User: The surface this nanobody covers on its target, an HxlR family transcriptional regulator, is mostly helical, with hydrophobic side chains lying among charged and polar ones.

Target sequence: MTRLRAQDTNVCGVTAAIAVIDGKWKTSLLWLLESGPHRPGELRRRLPGISEKVLTQALREMEADGLVDREVHDVVPPKTVYSLTAHGRELSELLGPLSDWGHRRLDRLTEAAAAS

Starting nanobody: QVQLVESGGGLVQAGGSLKVSCAASGRSLSYYTVAWFRQAPGKEREFVSGIDMFGITYYADSVKGRFTISRDNTKNTVSLQMDSLKPEDTAVYYCAARHGGSRALRNPNKLNYWGQGTQVTVSS

How do they meet?

Model: All structures and outcomes here are computed predictions, so real binding may differ. Numbering is sequential along each chain and follows no antibody scheme.

The binder's CDR2 loop lies over target Ser28, Trp31, Leu32, Arg46 and Leu47. CDR3 reaches target Glu34, Ser35 and the helical stretch from Arg89 to His103, while binder Arg27 in CDR1 forms a salt bridge with target Asp107. Each variant is made from the best design so far, the incumbent, and compared with it.

User: What does editing binder Gly100 to Tyr do?

Model: It is expected to hurt, so glycine stays. This CDR3 glycine only grazes target Trp31. Tyrosine rests against target Trp31, Leu95 and Ser99 and hydrogen-bonds to the Thr27 backbone. Those added contacts don't explain the decline, though fitting a ring here may strain the loop.

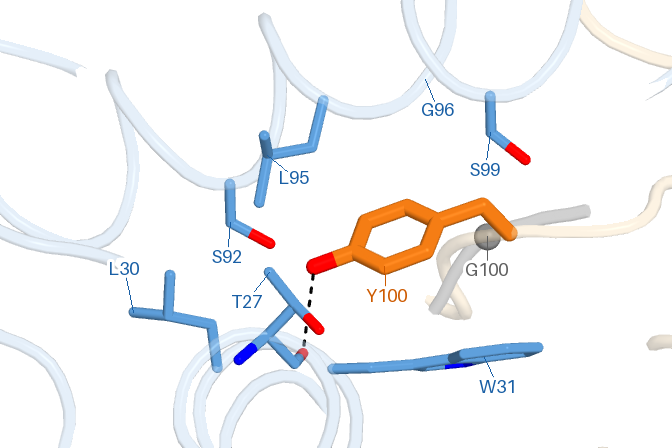
Gly100 to Tyr near target Thr27, Trp31, Leu95 and Ser99, with the old residue in gray, the new side chain in orange and target residues in blue. Dashes in these pictures mark polar contacts in a single prediction; only those that persist from model to model count as bonds in the text.

User: How about Ile56 to Glu in CDR2?

Model: Predicted affinity falls sharply, and the edit is dropped. Isoleucine leans on target Arg46, whereas the glutamate variant has no reliable modelled placement. A nearby arginine does not guarantee a salt bridge, and stripping water from a charged group may cost more than it returns.

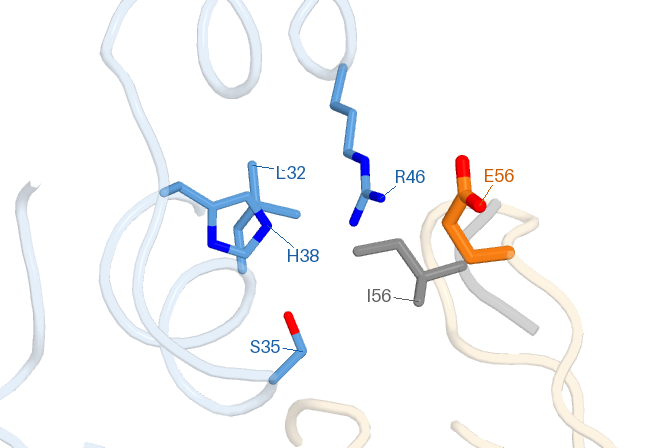
Ile56 to Glu, with target Leu32, Ser35, His38 and Arg46.

User: And Ser102 to Ala in CDR3?

Model: It ranks about level with the incumbent, which stays. The binder's backbone hydrogen bond to target Glu34 survives, while the hydroxyl's bond to the target Ser35 backbone disappears. That suggests the hydroxyl contributes little.

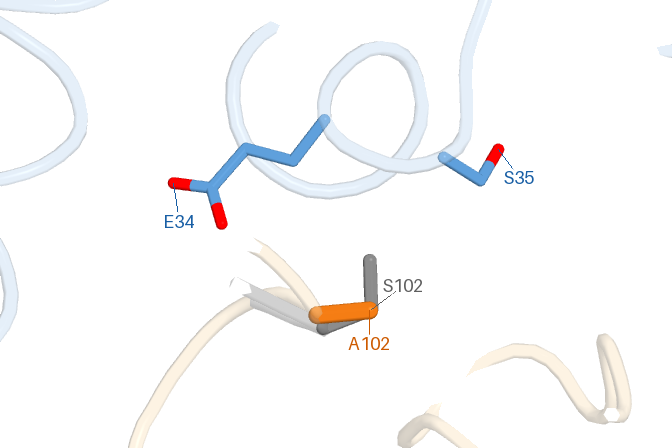
Ser102 to Ala beside target Glu34 and Ser35.

User: What happens with Arg103 to Gln, next along the loop?

Model: Predicted affinity hardly moves, so arginine remains. It forms a salt bridge with target Glu93 but sits near the like charge of target Arg89. Glutamine gives up both, retains the other contacts with target Glu34 and Arg89, and adds hydrogen bonds to Glu34 and the Arg89 backbone. Binder Tyr58 also settles against target Ser35. The gains and losses plausibly cancel.

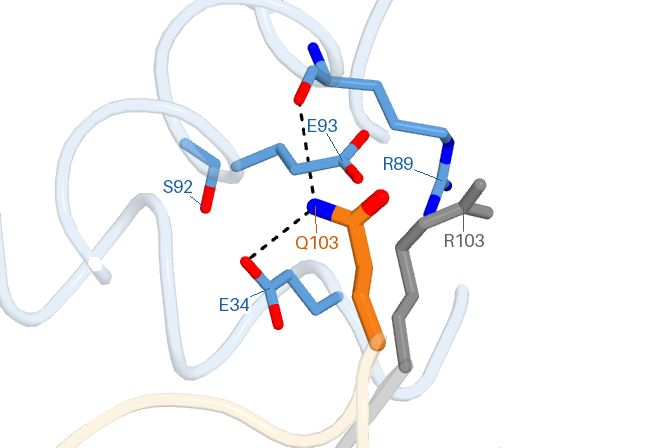
Arg103 to Gln among target Glu34, Arg89, Ser92 and Glu93.

User: What about Phe54 to Ala in CDR2?

Model: This variant is predicted to bind far more weakly and is set aside. Phenylalanine nestles among target Ser28, Trp31, Leu32 and Leu47, its backbone hydrogen-bonded to target Arg46. With alanine, the binder cannot be placed with confidence. A methyl group probably leaves this largely hydrophobic pocket unfilled.

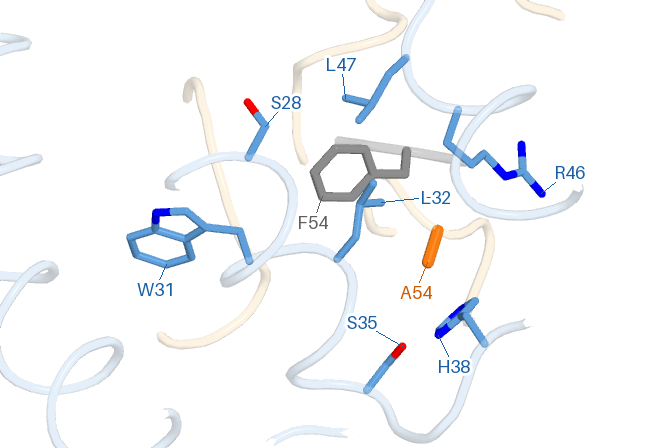
Phe54 to Ala, with target Ser28, Trp31, Leu32, Arg46 and Leu47.

User: How does Gly101 to Ile fare?

Model: It ranks much lower, so glycine is kept. This CDR3 residue just brushes target Trp31 and Glu34, and no dependable arrangement emerges with isoleucine. The branched side chain may lack room, or the loop may need glycine's backbone freedom.

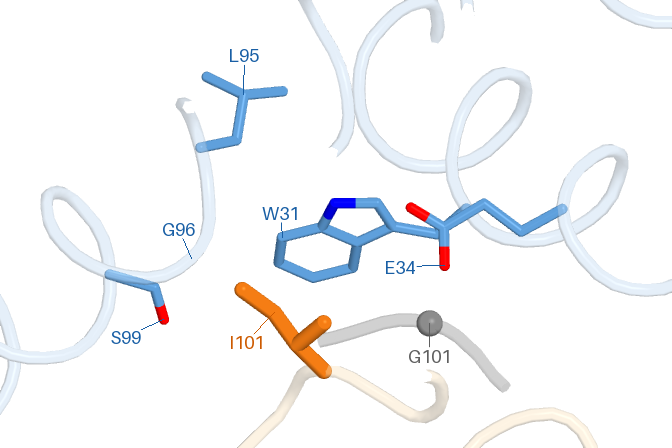
Gly101 to Ile near target Trp31, Glu34 and Leu95.

User: What does Ser102 to Asn do?

Model: It is expected to reduce affinity and is not adopted. Asparagine keeps the backbone bond to target Glu34 and presses against Glu34 and Ser35, but loses serine's bond to the Ser35 backbone. Elsewhere, binder Arg27 gains a hydrogen bond to target His103. Alanine loses the same Ser35 bond without penalty, so extra bulk is the likelier cause.

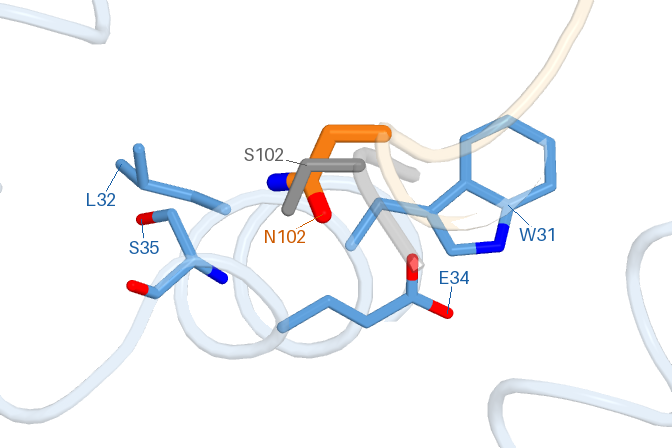
Ser102 to Asn, with target Trp31, Leu32, Glu34 and Ser35.

User: And His99 to Ser in CDR3?

Model: Predicted affinity rises, making this variant the incumbent. Histidine lies against target Ser99 and His103 and hydrogen-bonds to the former. The binder's new serine instead sits against target Gly96 and hydrogen-bonds to target Asp100. A short side chain may fit closer to the helix where glycine leaves room, and a hydroxyl pairs well with a carboxylate.

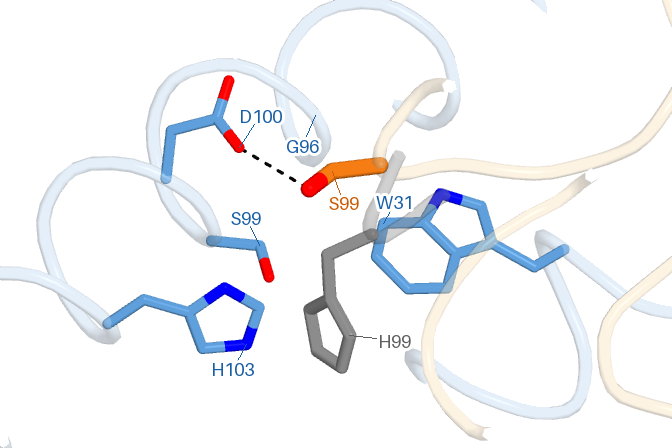
Binder His99 to Ser, facing target Gly96, Ser99, Asp100 and His103.

User: On that incumbent, what does Ala104 to Tyr do?

Model: The ranking is essentially unchanged, and alanine stays. This CDR3 alanine has no consistent target contact. Tyrosine reaches target Glu93, touching it and forming a hydrogen bond, but binder Arg27 no longer rests on target His103. One change may offset the other.

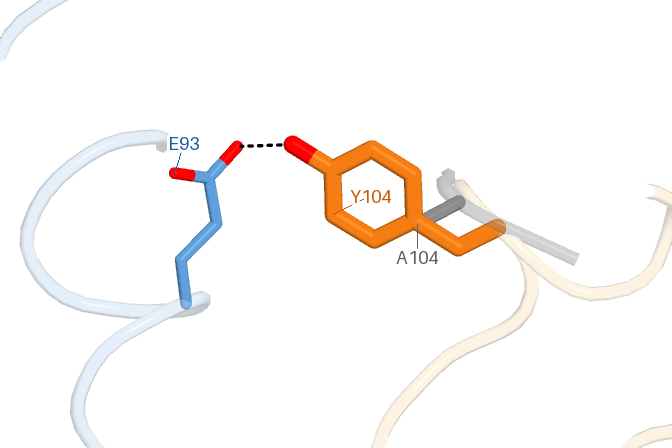
Ala104 to Tyr beside target Glu93.

User: What about binder Ser99 to Gln?

Model: That edit is expected to hurt, so serine is retained. Glutamine trades the contacts with target Gly96 and Asp100 for packing and hydrogen bonds with target Ser99 and His103. These are histidine's partners too, which suggests that the longer side chains miss a better fit available to serine.

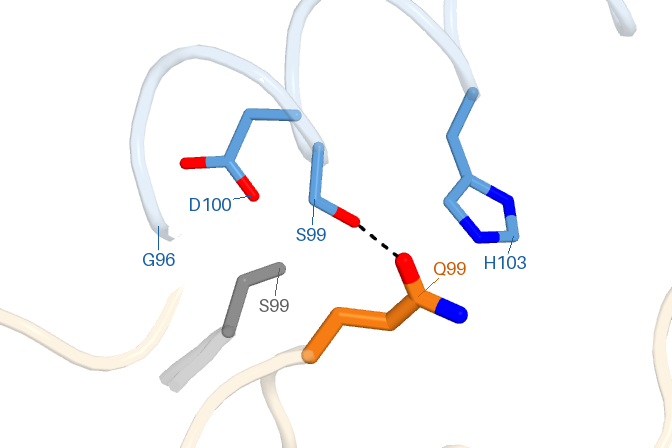
Binder Ser99 to Gln, with target Gly96, Ser99, Asp100 and His103.

User: How does Tyr58 to Phe in CDR2 compare?

Model: It is predicted to bind more tightly and becomes the incumbent, with binder Ser99 carried along. Tyrosine only skims target Ser35, whereas phenylalanine sits against it. Binder Lys110 also gains a salt bridge with target Glu93. Removing the hydroxyl may let the ring settle closer, though the local and distant effects can't be separated.

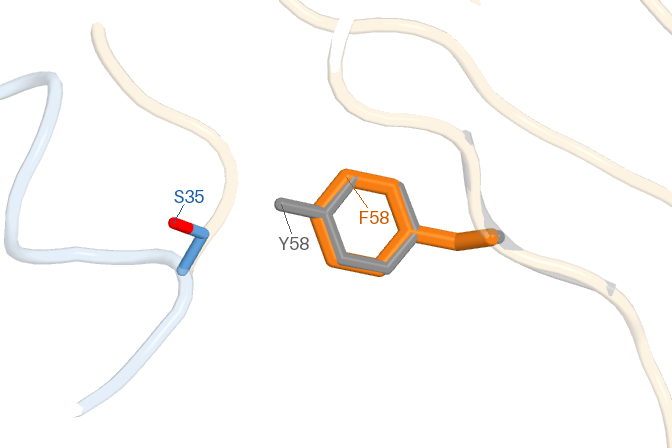
Tyr58 to Phe next to target Ser35.

User: With Phe58 in place, what does Ala104 to Tyr do?

Model: Predicted affinity again holds about steady, and the edit is left out. Tyrosine adds the packing and hydrogen bond with target Glu93 that alanine lacks, and the binder's Gly55 backbone bonds to target Arg46. However, binder Arg98 loses its salt bridge to that same glutamate, which may simply be exchanging partners.

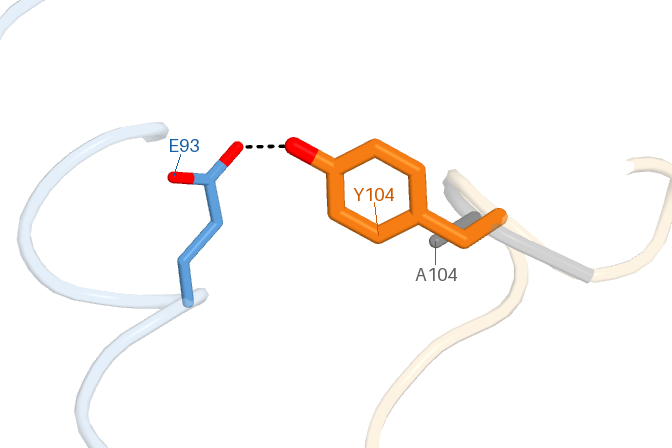
Ala104 to Tyr, shown with target Glu93.

User: And Ile56 to Trp?

Model: It is expected to reduce affinity greatly, so isoleucine stays. In this incumbent, isoleucine rests on target Ser35. Tryptophan spreads across target Ser35, His38 and Arg46, and the binder's Gln1 backbone gains a hydrogen bond to target Asp107. The contacts don't account for the drop, but the large ring might disturb how CDR2 sits.

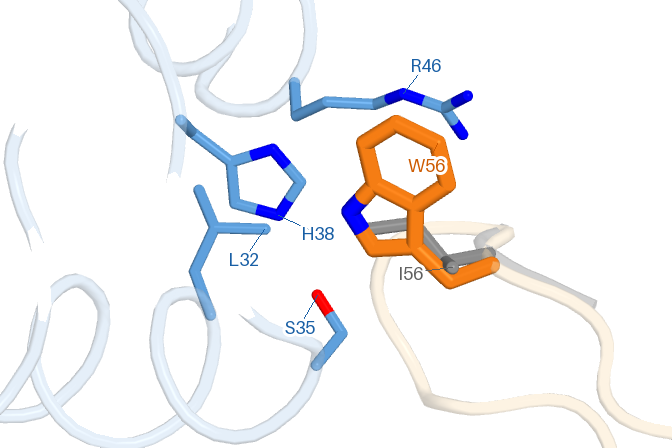
Ile56 to Trp among target Leu32, Ser35, His38 and Arg46.

User: How does Ser102 to Ala fare on this incumbent?

Model: It ranks about the same, and serine remains. Alanine preserves the backbone bond to target Glu34 and replaces the hydrogen bond to target Ser35 with simple packing. Binder Lys110 loses its salt bridge with target Glu93, which suggests that bridge is not decisive alone.

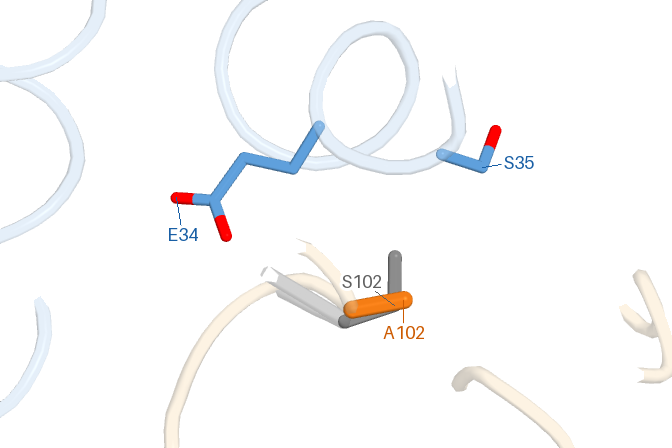
Ser102 to Ala, with target Glu34 and Ser35.

User: What happens with Phe54 to Ile?

Model: Predicted affinity falls steeply, and phenylalanine is kept. Here it contacts target Ser28, Trp31, Leu32, Arg46 and Leu47, while isoleucine leaves the binder's position uncertain. Taken with the alanine variant, this implies that hydrophobicity alone is insufficient and that the pocket suits a broad, flat ring.

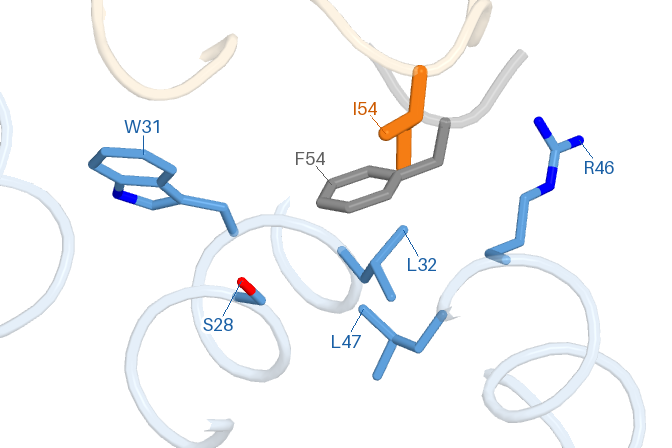
Phe54 to Ile amid target Ser28, Trp31, Leu32, Arg46 and Leu47.

User: And Ser102 to Asn on this incumbent?

Model: It ranks far lower and is discarded. Like serine, asparagine hydrogen-bonds to target Glu34 through its own backbone and to the target Ser35 backbone, and it also presses on both residues. Binder Gln1 gains a backbone bond to target Asp107, but binder Arg98 and Lys110 lose their salt bridges to target Glu93, and binder Ser99 comes off target Gly96. The added bulk may shift CDR3.

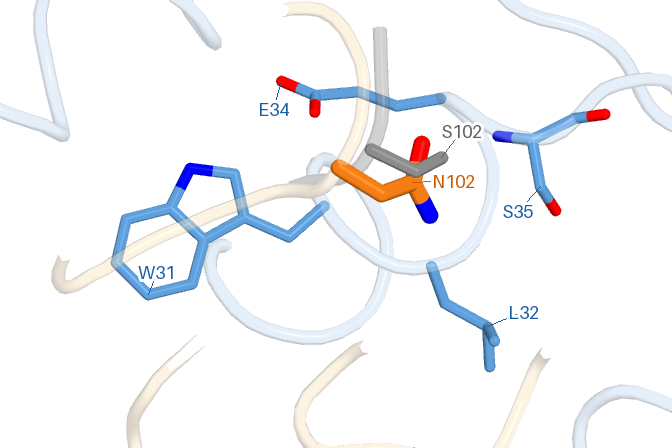
Ser102 to Asn near target Trp31, Leu32, Glu34 and Ser35.

User: Which design is best overall?

Model: The incumbent carrying His99 to Ser and Tyr58 to Phe ranks far higher than the start, and its interface is predicted with confidence.

Final nanobody: QVQLVESGGGLVQAGGSLKVSCAASGRSLSYYTVAWFRQAPGKEREFVSGIDMFGITFYADSVKGRFTISRDNTKNTVSLQMDSLKPEDTAVYYCAARSGGSRALRNPNKLNYWGQGTQVTVSS

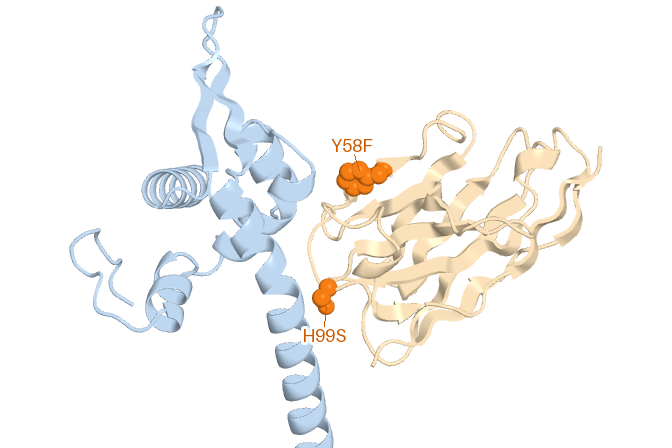
The whole final complex, target in pale blue and binder in pale orange, with the side chains of binder Ser99 and Phe58 as orange spheres.

User: What does this target want from a binder?

Model: In CDR2, the predictions favor phenylalanine at binder position 54, in the pocket around target Trp31, Leu32 and Leu47, over smaller aliphatic residues. They prefer a moderately sized hydrophobic isoleucine at 56 to glutamate or tryptophan, and phenylalanine to tyrosine at 58, against target Ser35.

In CDR3, they favor small residues: serine at 99 to meet target Gly96 and Asp100, glycine at 100 and 101, and serine or alanine at 102. Binder position 103 tolerates arginine or glutamine, and 104 alanine or tyrosine. The predictions argue against giving up the ring at 54 or adding bulk at 56 and from 99 to 102, even where a larger side chain touches more of the target.